Designing a minibinder against Streptomyces EspC

The target was EspC from Streptomyces sp. Ag109_O5-10, annotated as an excreted virulence factor of the type VII (ESX) secretion system. The binding site lay on its helices, and the binder was a small protein of 70 residues.

Target sequence: MDMSSREIRMPLGEIVAVLQDLNEFVVSLDRLGSRQAAGTADEHTVVKFIADWDVARRLARARHVISVALDAQLSEEDNAEIDALCDQGHFYGTDGATSPSTDQSG

Starting binder sequence: SEEFAYNLSLLQKYAAEGDAQKFKRVMRKNFYTDINGDLEMVNSDHSSVKLSEEEKQQVLDAIEELKANQ

Structure prediction before any mutation:
């Protein structure tokens, strides 16, 4: 499948809702990074942010909205290829997993 | 709920078939675990619902069946 030429239609309202969530997270993470650099964040700050901003639910919703559109508009062959691409992720907590940036821990 | 029953039926089908790829697709589309460890489902109206302990156990049972059939 040629990903660069394929288009998926999504209702604008769903796109805007996802954009609002992502923008809020990006802006908030930038501010968390600034607090860490200034020494005003501690080991609980990120976990509290994830809990208080309901990040897991809002990201799961964003993923769901995209997945519904893909299921409805792509063939099974194309969706299986997307499954394989998703499986290439660098998932935290998996045995042997490494971070996606630079592998300094192994 | 009707949406949970439908999604569970898909998980059970793919678990019985040993189809880990499609099982994972259903999980990735519809389910997540929150920061407190509660299993939740995203409904078609984009709301989220916390699964009851019975519903959570049904999903866990499907996961074990998948492992047995791979």
């Amino acid at each position: 499948m040629d990903m660069s030429s394929r288009e998926i239609r999504m209702p604008l309202g769903e796109i805007v809702a996802v954009l609002q969530d992502l923008n809020e997270f990006v802006v908030s993470l930038d501010r968390l990074g600034s607090r860490q650099a200034a020494g005003t964040a501690d080991e609980h700050t990120v976990v509290k942010f994830i809990a208080d901003w309901d990040v897991a639910r809002r990201l799961a919703r964003a993923r769901h909205v995209i997945s519904v559109a893909l299921d409805a508009q792509l063939s099974e062959e194309d969706n299986a290829e997307i499954d394989a691409l998703c499986d290439q992720g660098h998932f935290y907590g998996t045995d042997g997993a490494t971070s996606p940036s630079t592998d300094q821990s192994g | 709920s009707e949406e949970f029953a439908y999604n569970l039926s898909l998980l059970q089908k793919y678990a019985a078939e040993g189809d880990a790829q499609k099982f994972k697709r259903v999980m990735r589309k519809n389910f997540y675990t929150d920061i407190n460890g509660d299993l939740e489902m995203v409904n078609s109206d984009h709301s989220s619902v916390k699964l009851s302990e019975e519903e959570k156990q049904q999903v866990l049972d499907a996961i074990e069946e998948l492992k047995a059939n791979q």

One end of the site was acidic, with target residues Asp71, Glu76, Asp83 and Asp87, and faced the binder's second helix. The rest mixed the target's Arg57, Arg61, Arg63 and His64 with nonpolar residues such as Ile50, Ala56 and Ala60, and faced a binder strand and loop.

All structures and effects on binding described here came from computation, not from experiment. Each mutant carried one mutation in the binder and was compared with the parent, meaning the best design up to that point.

The first mutation, K29M, was predicted to diminish binding. In the binder's second helix, Lys29 lay along the target's His64, Ser67 and Val68 and formed a salt bridge with Asp71. Methionine kept the backbone hydrogen bond to His64 and most of the packing, but lost the salt bridge, suggesting that a long chain without the charge was not enough.

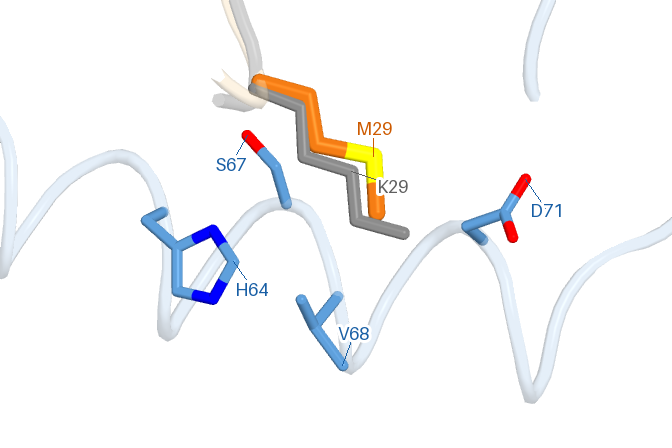
K29M beside target His64, Ser67, Val68 and Asp71, with the old side chain gray, the new one orange and target residues blue. The close-ups each come from a single predicted structure, whose polar contacts are dashed; the text follows the consensus of the predictions, so the two can differ.

Q21D, in the same helix, was also predicted to diminish binding. Gln21 had rested against the target's Ala80 and Asp83, hydrogen bonding to the latter. Aspartate gave up those contacts and placed a negative charge near the target's Asp87, where repulsion probably added to the cost.

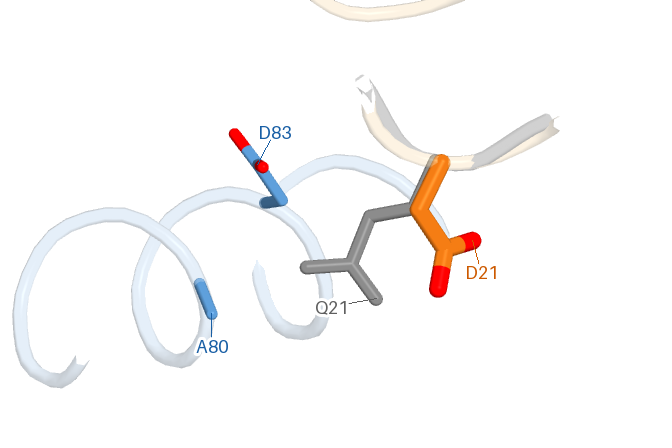
Q21D with target Ala80 and Asp83.

With R28K, predicted binding was greatly diminished. The binder's Arg28 had lain against target Arg63 and Cys86, with a backbone hydrogen bond to Arg63 and a salt bridge to Asp83. The mutant could not be placed reliably on the target. Since lysine retained the charge, arginine's reach and flat guanidinium group may have been what mattered.

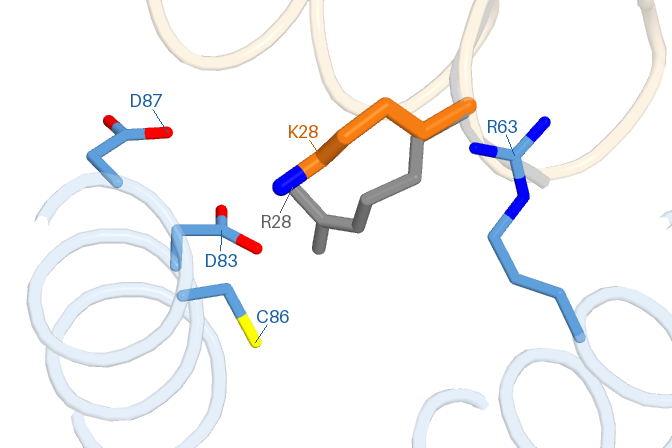
R28K with target Arg63, Asp83, Cys86 and Asp87.

H46L, in the binder's loop, was predicted to boost binding. His46 had touched the target's Glu14, Arg61 and Val65, and leucine kept only the contacts with Arg61 and Val65. Histidine may have been an awkward fit, although the contacts alone did not explain the gain. This mutant became the parent.

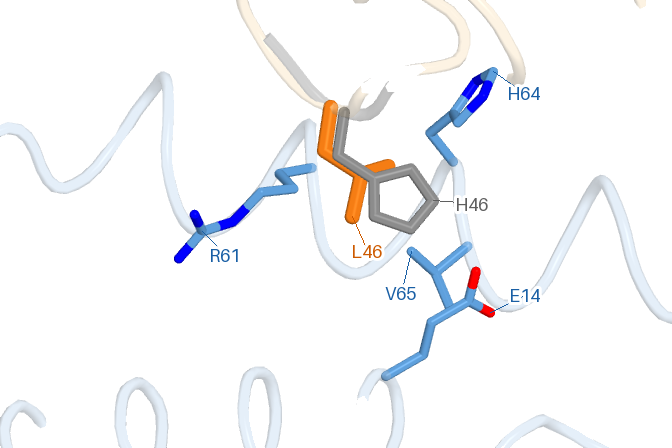
H46L with target Glu14, Arg61, His64 and Val65.

The loop mutation V42I was predicted to diminish binding sharply. The binder's Val42 sat against target Ala60 and His64, and with isoleucine the modelled complex became uncertain. Isoleucine is larger by just one methylene group, so the space there was probably tight.

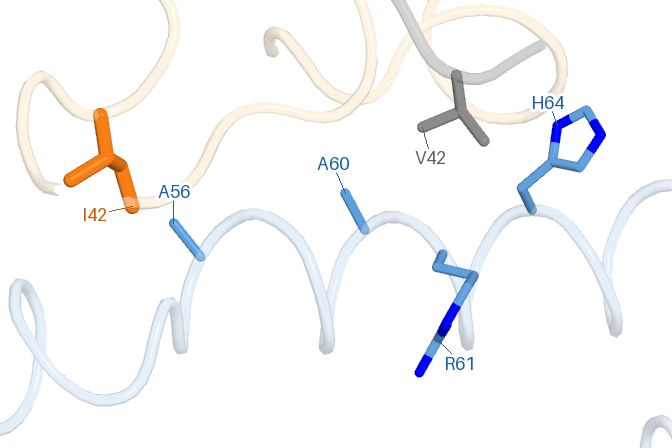
V42I laid onto the parent's pose, with target Ala56, Ala60, Arg61 and His64.

For R28W, the prediction was greatly diminished binding. No trustworthy arrangement emerged to replace the one in which Arg28 met target Arg63, Asp83 and Cys86. Tryptophan has a flat surface but no charge, and lysine had offered the reverse, so the position seemed to need arginine's combination of shape and charge.

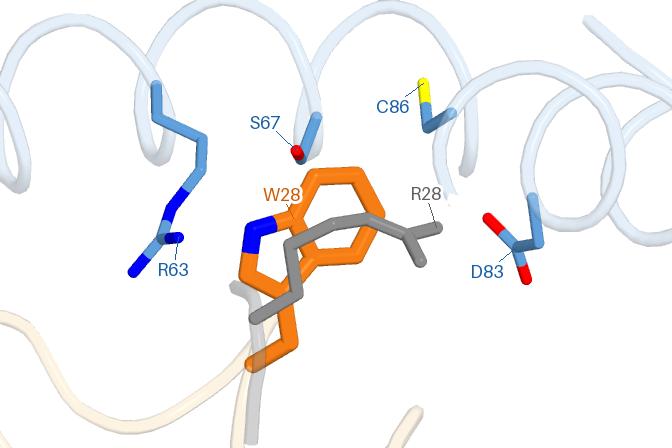
R28W with target Arg63, Ser67, Asp83 and Cys86.

R25G was predicted to diminish binding severely. From the second helix, Arg25 had formed salt bridges with target Glu76 and Asp83 and rested against Asn79. Glycine only grazed Asp83, and it also tends to destabilize helices. The binder's Gln21 gained a hydrogen bond to the backbone of target Ala80, while its Lys29 lost packing against His64.

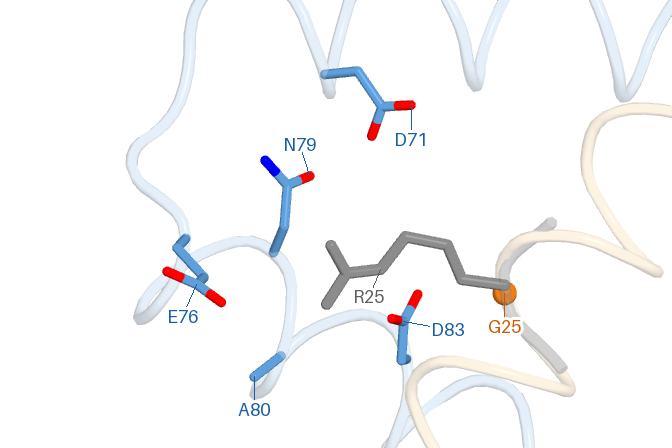
R25G with target Asp71, Glu76, Asn79, Ala80 and Asp83.

Y32E, on the binder's strand, greatly diminished predicted binding. The ring of Tyr32 had covered the target's Ala56, Arg57 and Ala60, and the glutamate mutant had no dependable binding mode. Despite the nearby arginine, this largely nonpolar patch appeared to suit the ring much better than a carboxylate.

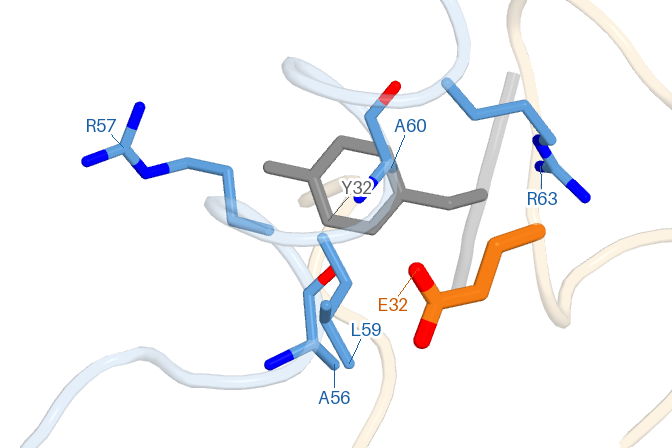
Y32E with target Ala56, Arg57, Leu59, Ala60 and Arg63.

K29P was predicted to diminish binding by a large margin. Proline kept the backbone hydrogen bond to target His64 and contact with Ser67, but lost Val68 and Asp71. The binder's Arg25 paired with Asp71 instead, while Gln21 and Arg28 lost packing against target Asp83 and Cys86, respectively. Proline may have distorted the helix as well as removing a charge.

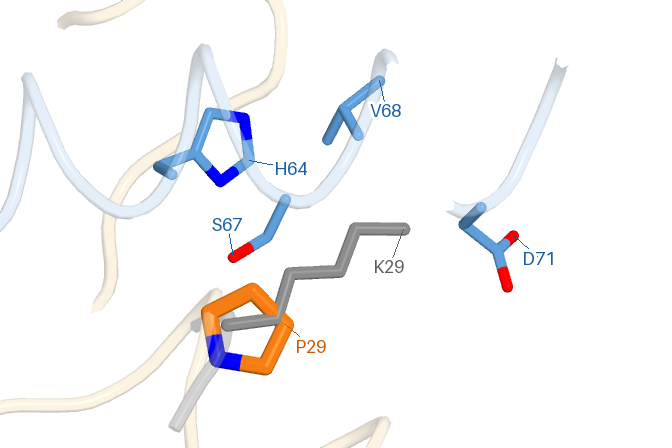
K29P with target His64, Ser67, Val68 and Asp71.

R25N left predicted binding much diminished. Asparagine hydrogen bonded to target Asp83 but could not replace arginine's salt bridges or its contact with Asn79. The binder shifted, its Gln21 leaving target Ala80 and Asp83 for a hydrogen bond to Asp87, and its Lys29 losing packing against His64. Together with glycine, this suggested that position 25 needed length and positive charge.

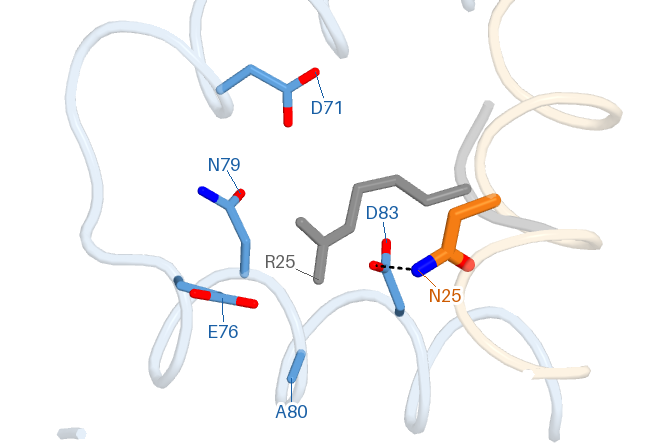
R25N with target Asp71, Glu76, Asn79, Ala80 and Asp83.

Q21R was predicted to boost binding. Arginine preserved glutamine's packing against target Ala80 and Asp83 and added salt bridges to Glu76 and Asp83. A long, positive side chain plausibly complemented the acidic surface that had disfavored aspartate. The mutation was carried forward alongside H46L.

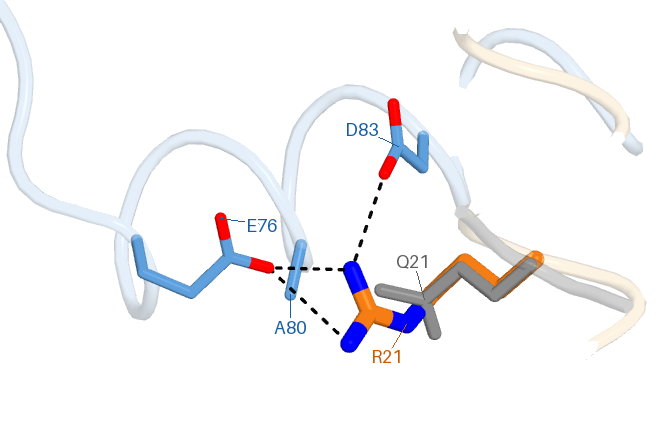
Q21R with target Glu76, Ala80 and Asp83.

V42I, retried in this new parent, was again predicted to diminish binding sharply. Valine had still been nestled against target Ala60 and His64, and isoleucine once more left the binder's placement in doubt. The added salt bridges in the helix evidently did not offset the likely crowding in the loop.

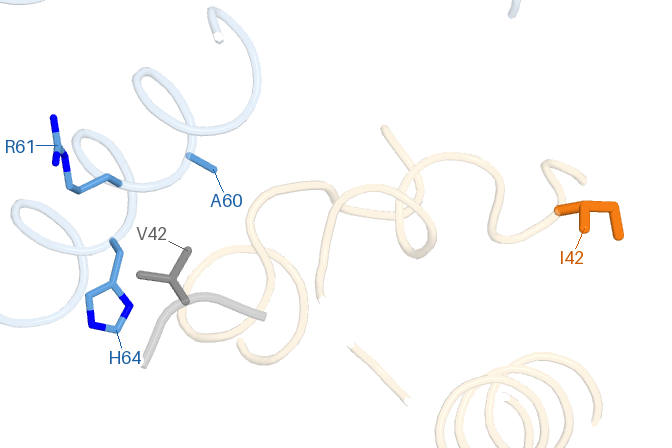
V42I laid onto the parent's pose, with target Ala60, Arg61 and His64.

At the next loop position, N43K was predicted to diminish binding greatly. Asn43 had only brushed the target's His64, yet the lysine mutant yielded no reliable complex. So faint a contact did not account for the result. Asparagine may have supported the loop's shape, or lysine may have been unwelcome near the target's arginines.

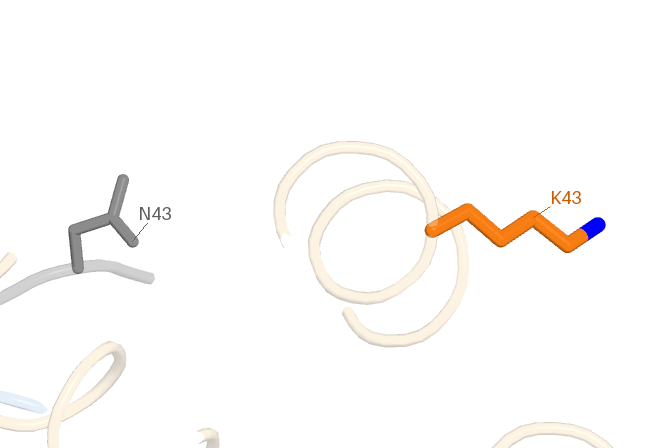
N43K laid onto the parent's pose, with no target residue close enough to be drawn.

R21K diminished predicted binding. Lysine made only marginal contact with target Asp83, losing Arg21's salt bridges to Glu76 and Asp83 and its packing against Ala80. As at position 28, charge alone seemed insufficient, perhaps because the longer, broader arginine can span neighboring carboxylates.

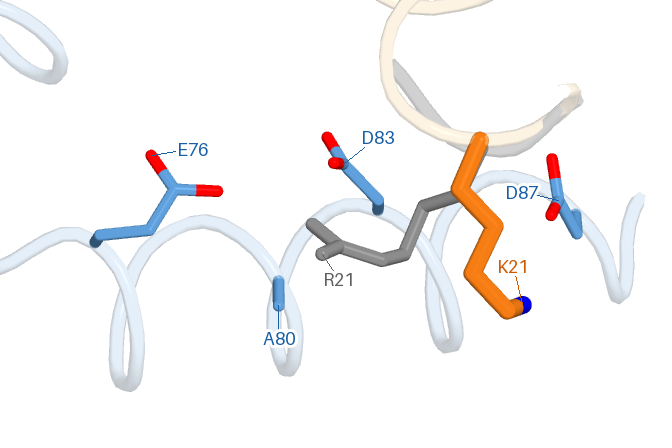
R21K with target Glu76, Ala80, Asp83 and Asp87.

R21Y was predicted to diminish binding steeply. Tyrosine still lay against target Ala80 and Asp83 and hydrogen bonded to Asp83, but could form no salt bridge. Its binder neighbors also rearranged: Arg25 traded target Glu76 for Asp71, and Arg28 left Cys86 and gained a salt bridge to Asp87. The bulky ring probably disturbed the charge network around it.

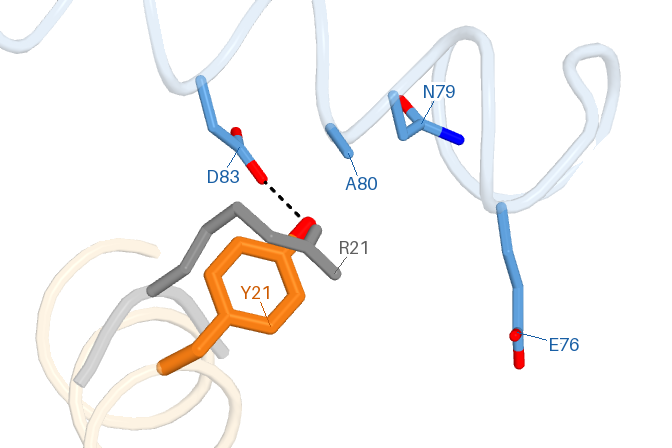
R21Y with target Glu76, Asn79, Ala80 and Asp83.

With K29T, binding was predicted to diminish. Threonine retained the backbone hydrogen bond to target His64 and touched Ser67, but lost lysine's contacts with Val68 and Asp71. The binder's Arg25 switched from target Glu76 to Asp71 and hydrogen bonded to the backbone of Asn79, while its Lys22 picked up Glu76. These new pairings apparently did not make up for the missing lysine.

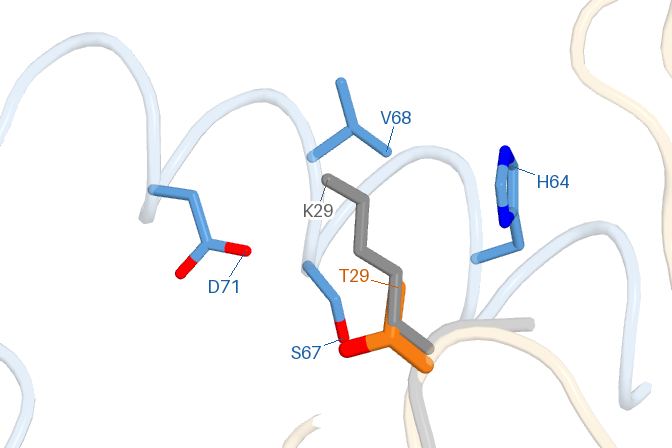
K29T with target His64, Ser67, Val68 and Asp71.

L46D was predicted to boost binding. Leucine had leaned on target Arg61 and Val65, whereas aspartate gave up Val65 and formed salt bridges with Arg57 and Arg61. The binder's Ser48 left Arg57, but Val42 now touched Arg61, and Asn43 and Ser44 made backbone hydrogen bonds to it. Charge pairing seemed to organize the loop around this arginine, offering more than leucine's packing had. The mutant became the parent, with Asp46 joining Arg21.

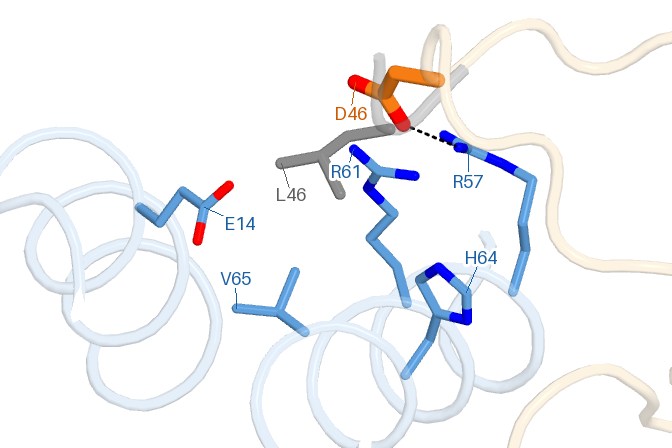
L46D with target Glu14, Arg57, Arg61, His64 and Val65.

D34M, on the strand, was predicted to diminish binding greatly. Asp34 had scarcely reached target Ala56, and methionine gained contact with Arg57, as did the binder's Ser48. However, the binder's Asp46 lost its salt bridge to Arg57 and sat near the like-charged target Glu14, while Asn43 and Ser44 lost their hydrogen bonds to Arg61. The local gain probably came at the expense of the loop's network.

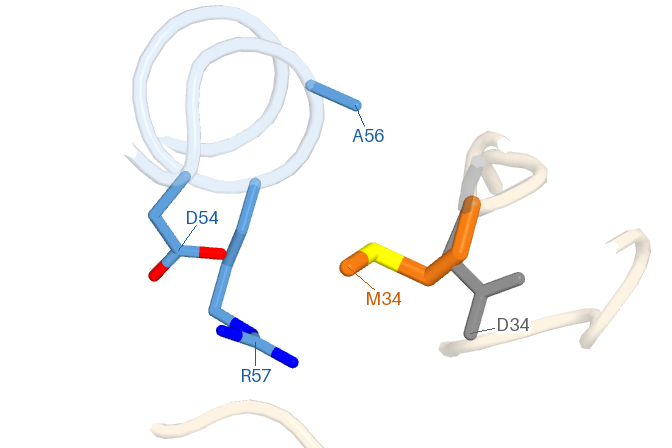
D34M with target Asp54, Ala56 and Arg57.

For Y32W, predicted binding was strongly diminished. Tryptophan covered the same target residues as tyrosine, Ala56, Arg57 and Ala60. Yet the binder's Val42, Asn43 and Ser44 lost their hold on Arg61, while Ser48 returned to Arg57. The larger ring may have displaced the loop, implying that size mattered here as well as aromatic character.

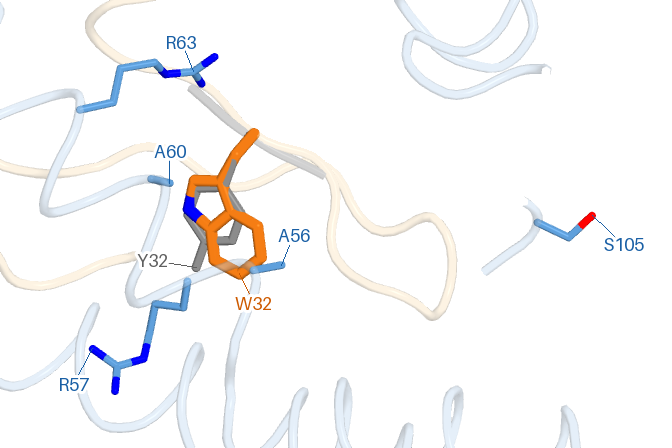
Y32W with target Ala56, Arg57, Ala60, Arg63 and Ser105.

The best design overall was therefore Q21R/H46D, with position 46 reached by way of leucine. It was predicted to bind far better than the starting design, and its interface was modelled with confidence.

Final binder sequence: SEEFAYNLSLLQKYAAEGDARKFKRVMRKNFYTDINGDLEMVNSDDSSVKLSEEEKQQVLDAIEELKANQ

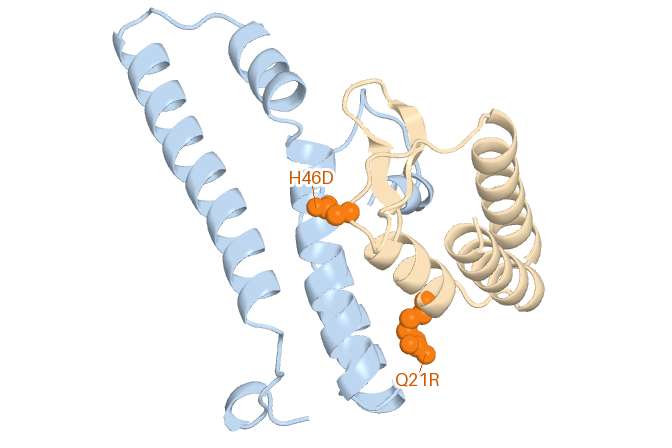
The final complex, with the target pale blue, the binder pale orange and the side chains changed by Q21R/H46D as orange spheres.

At the target's acidic end, the predictions favored long, positive side chains on the binder's helix: Arg21 and Arg25 against Glu76 and Asp83, Arg28 against Asp83 and Cys86, and Lys29 against Asp71. Around the target's Arg57 and Arg61 they favored the opposite charge, with binder Asp46 pairing with both and the backbone of Asn43 and Ser44 holding Arg61. Over target Ala56 and Ala60 they favored a close fit, supplied by the ring of Tyr32 and the compact Val42. Binder Lys24, Phe31 and Ile35 also contacted the target, at Asp87, Arg63 and the nonpolar Val47, Ile50 and Ala51, respectively, but were never varied.

The predictions disfavored acidic or neutral replacements for the helix's positive residues, glycine or proline in that helix, and even lysine in place of arginine at positions 21 and 28. They also disfavored extra bulk at positions 32 and 42 and a carboxylate at 32. Finally, they favored keeping the binder's Asp34 and Asn43, where longer side chains were computed to be very costly although the original residues had made little direct contact.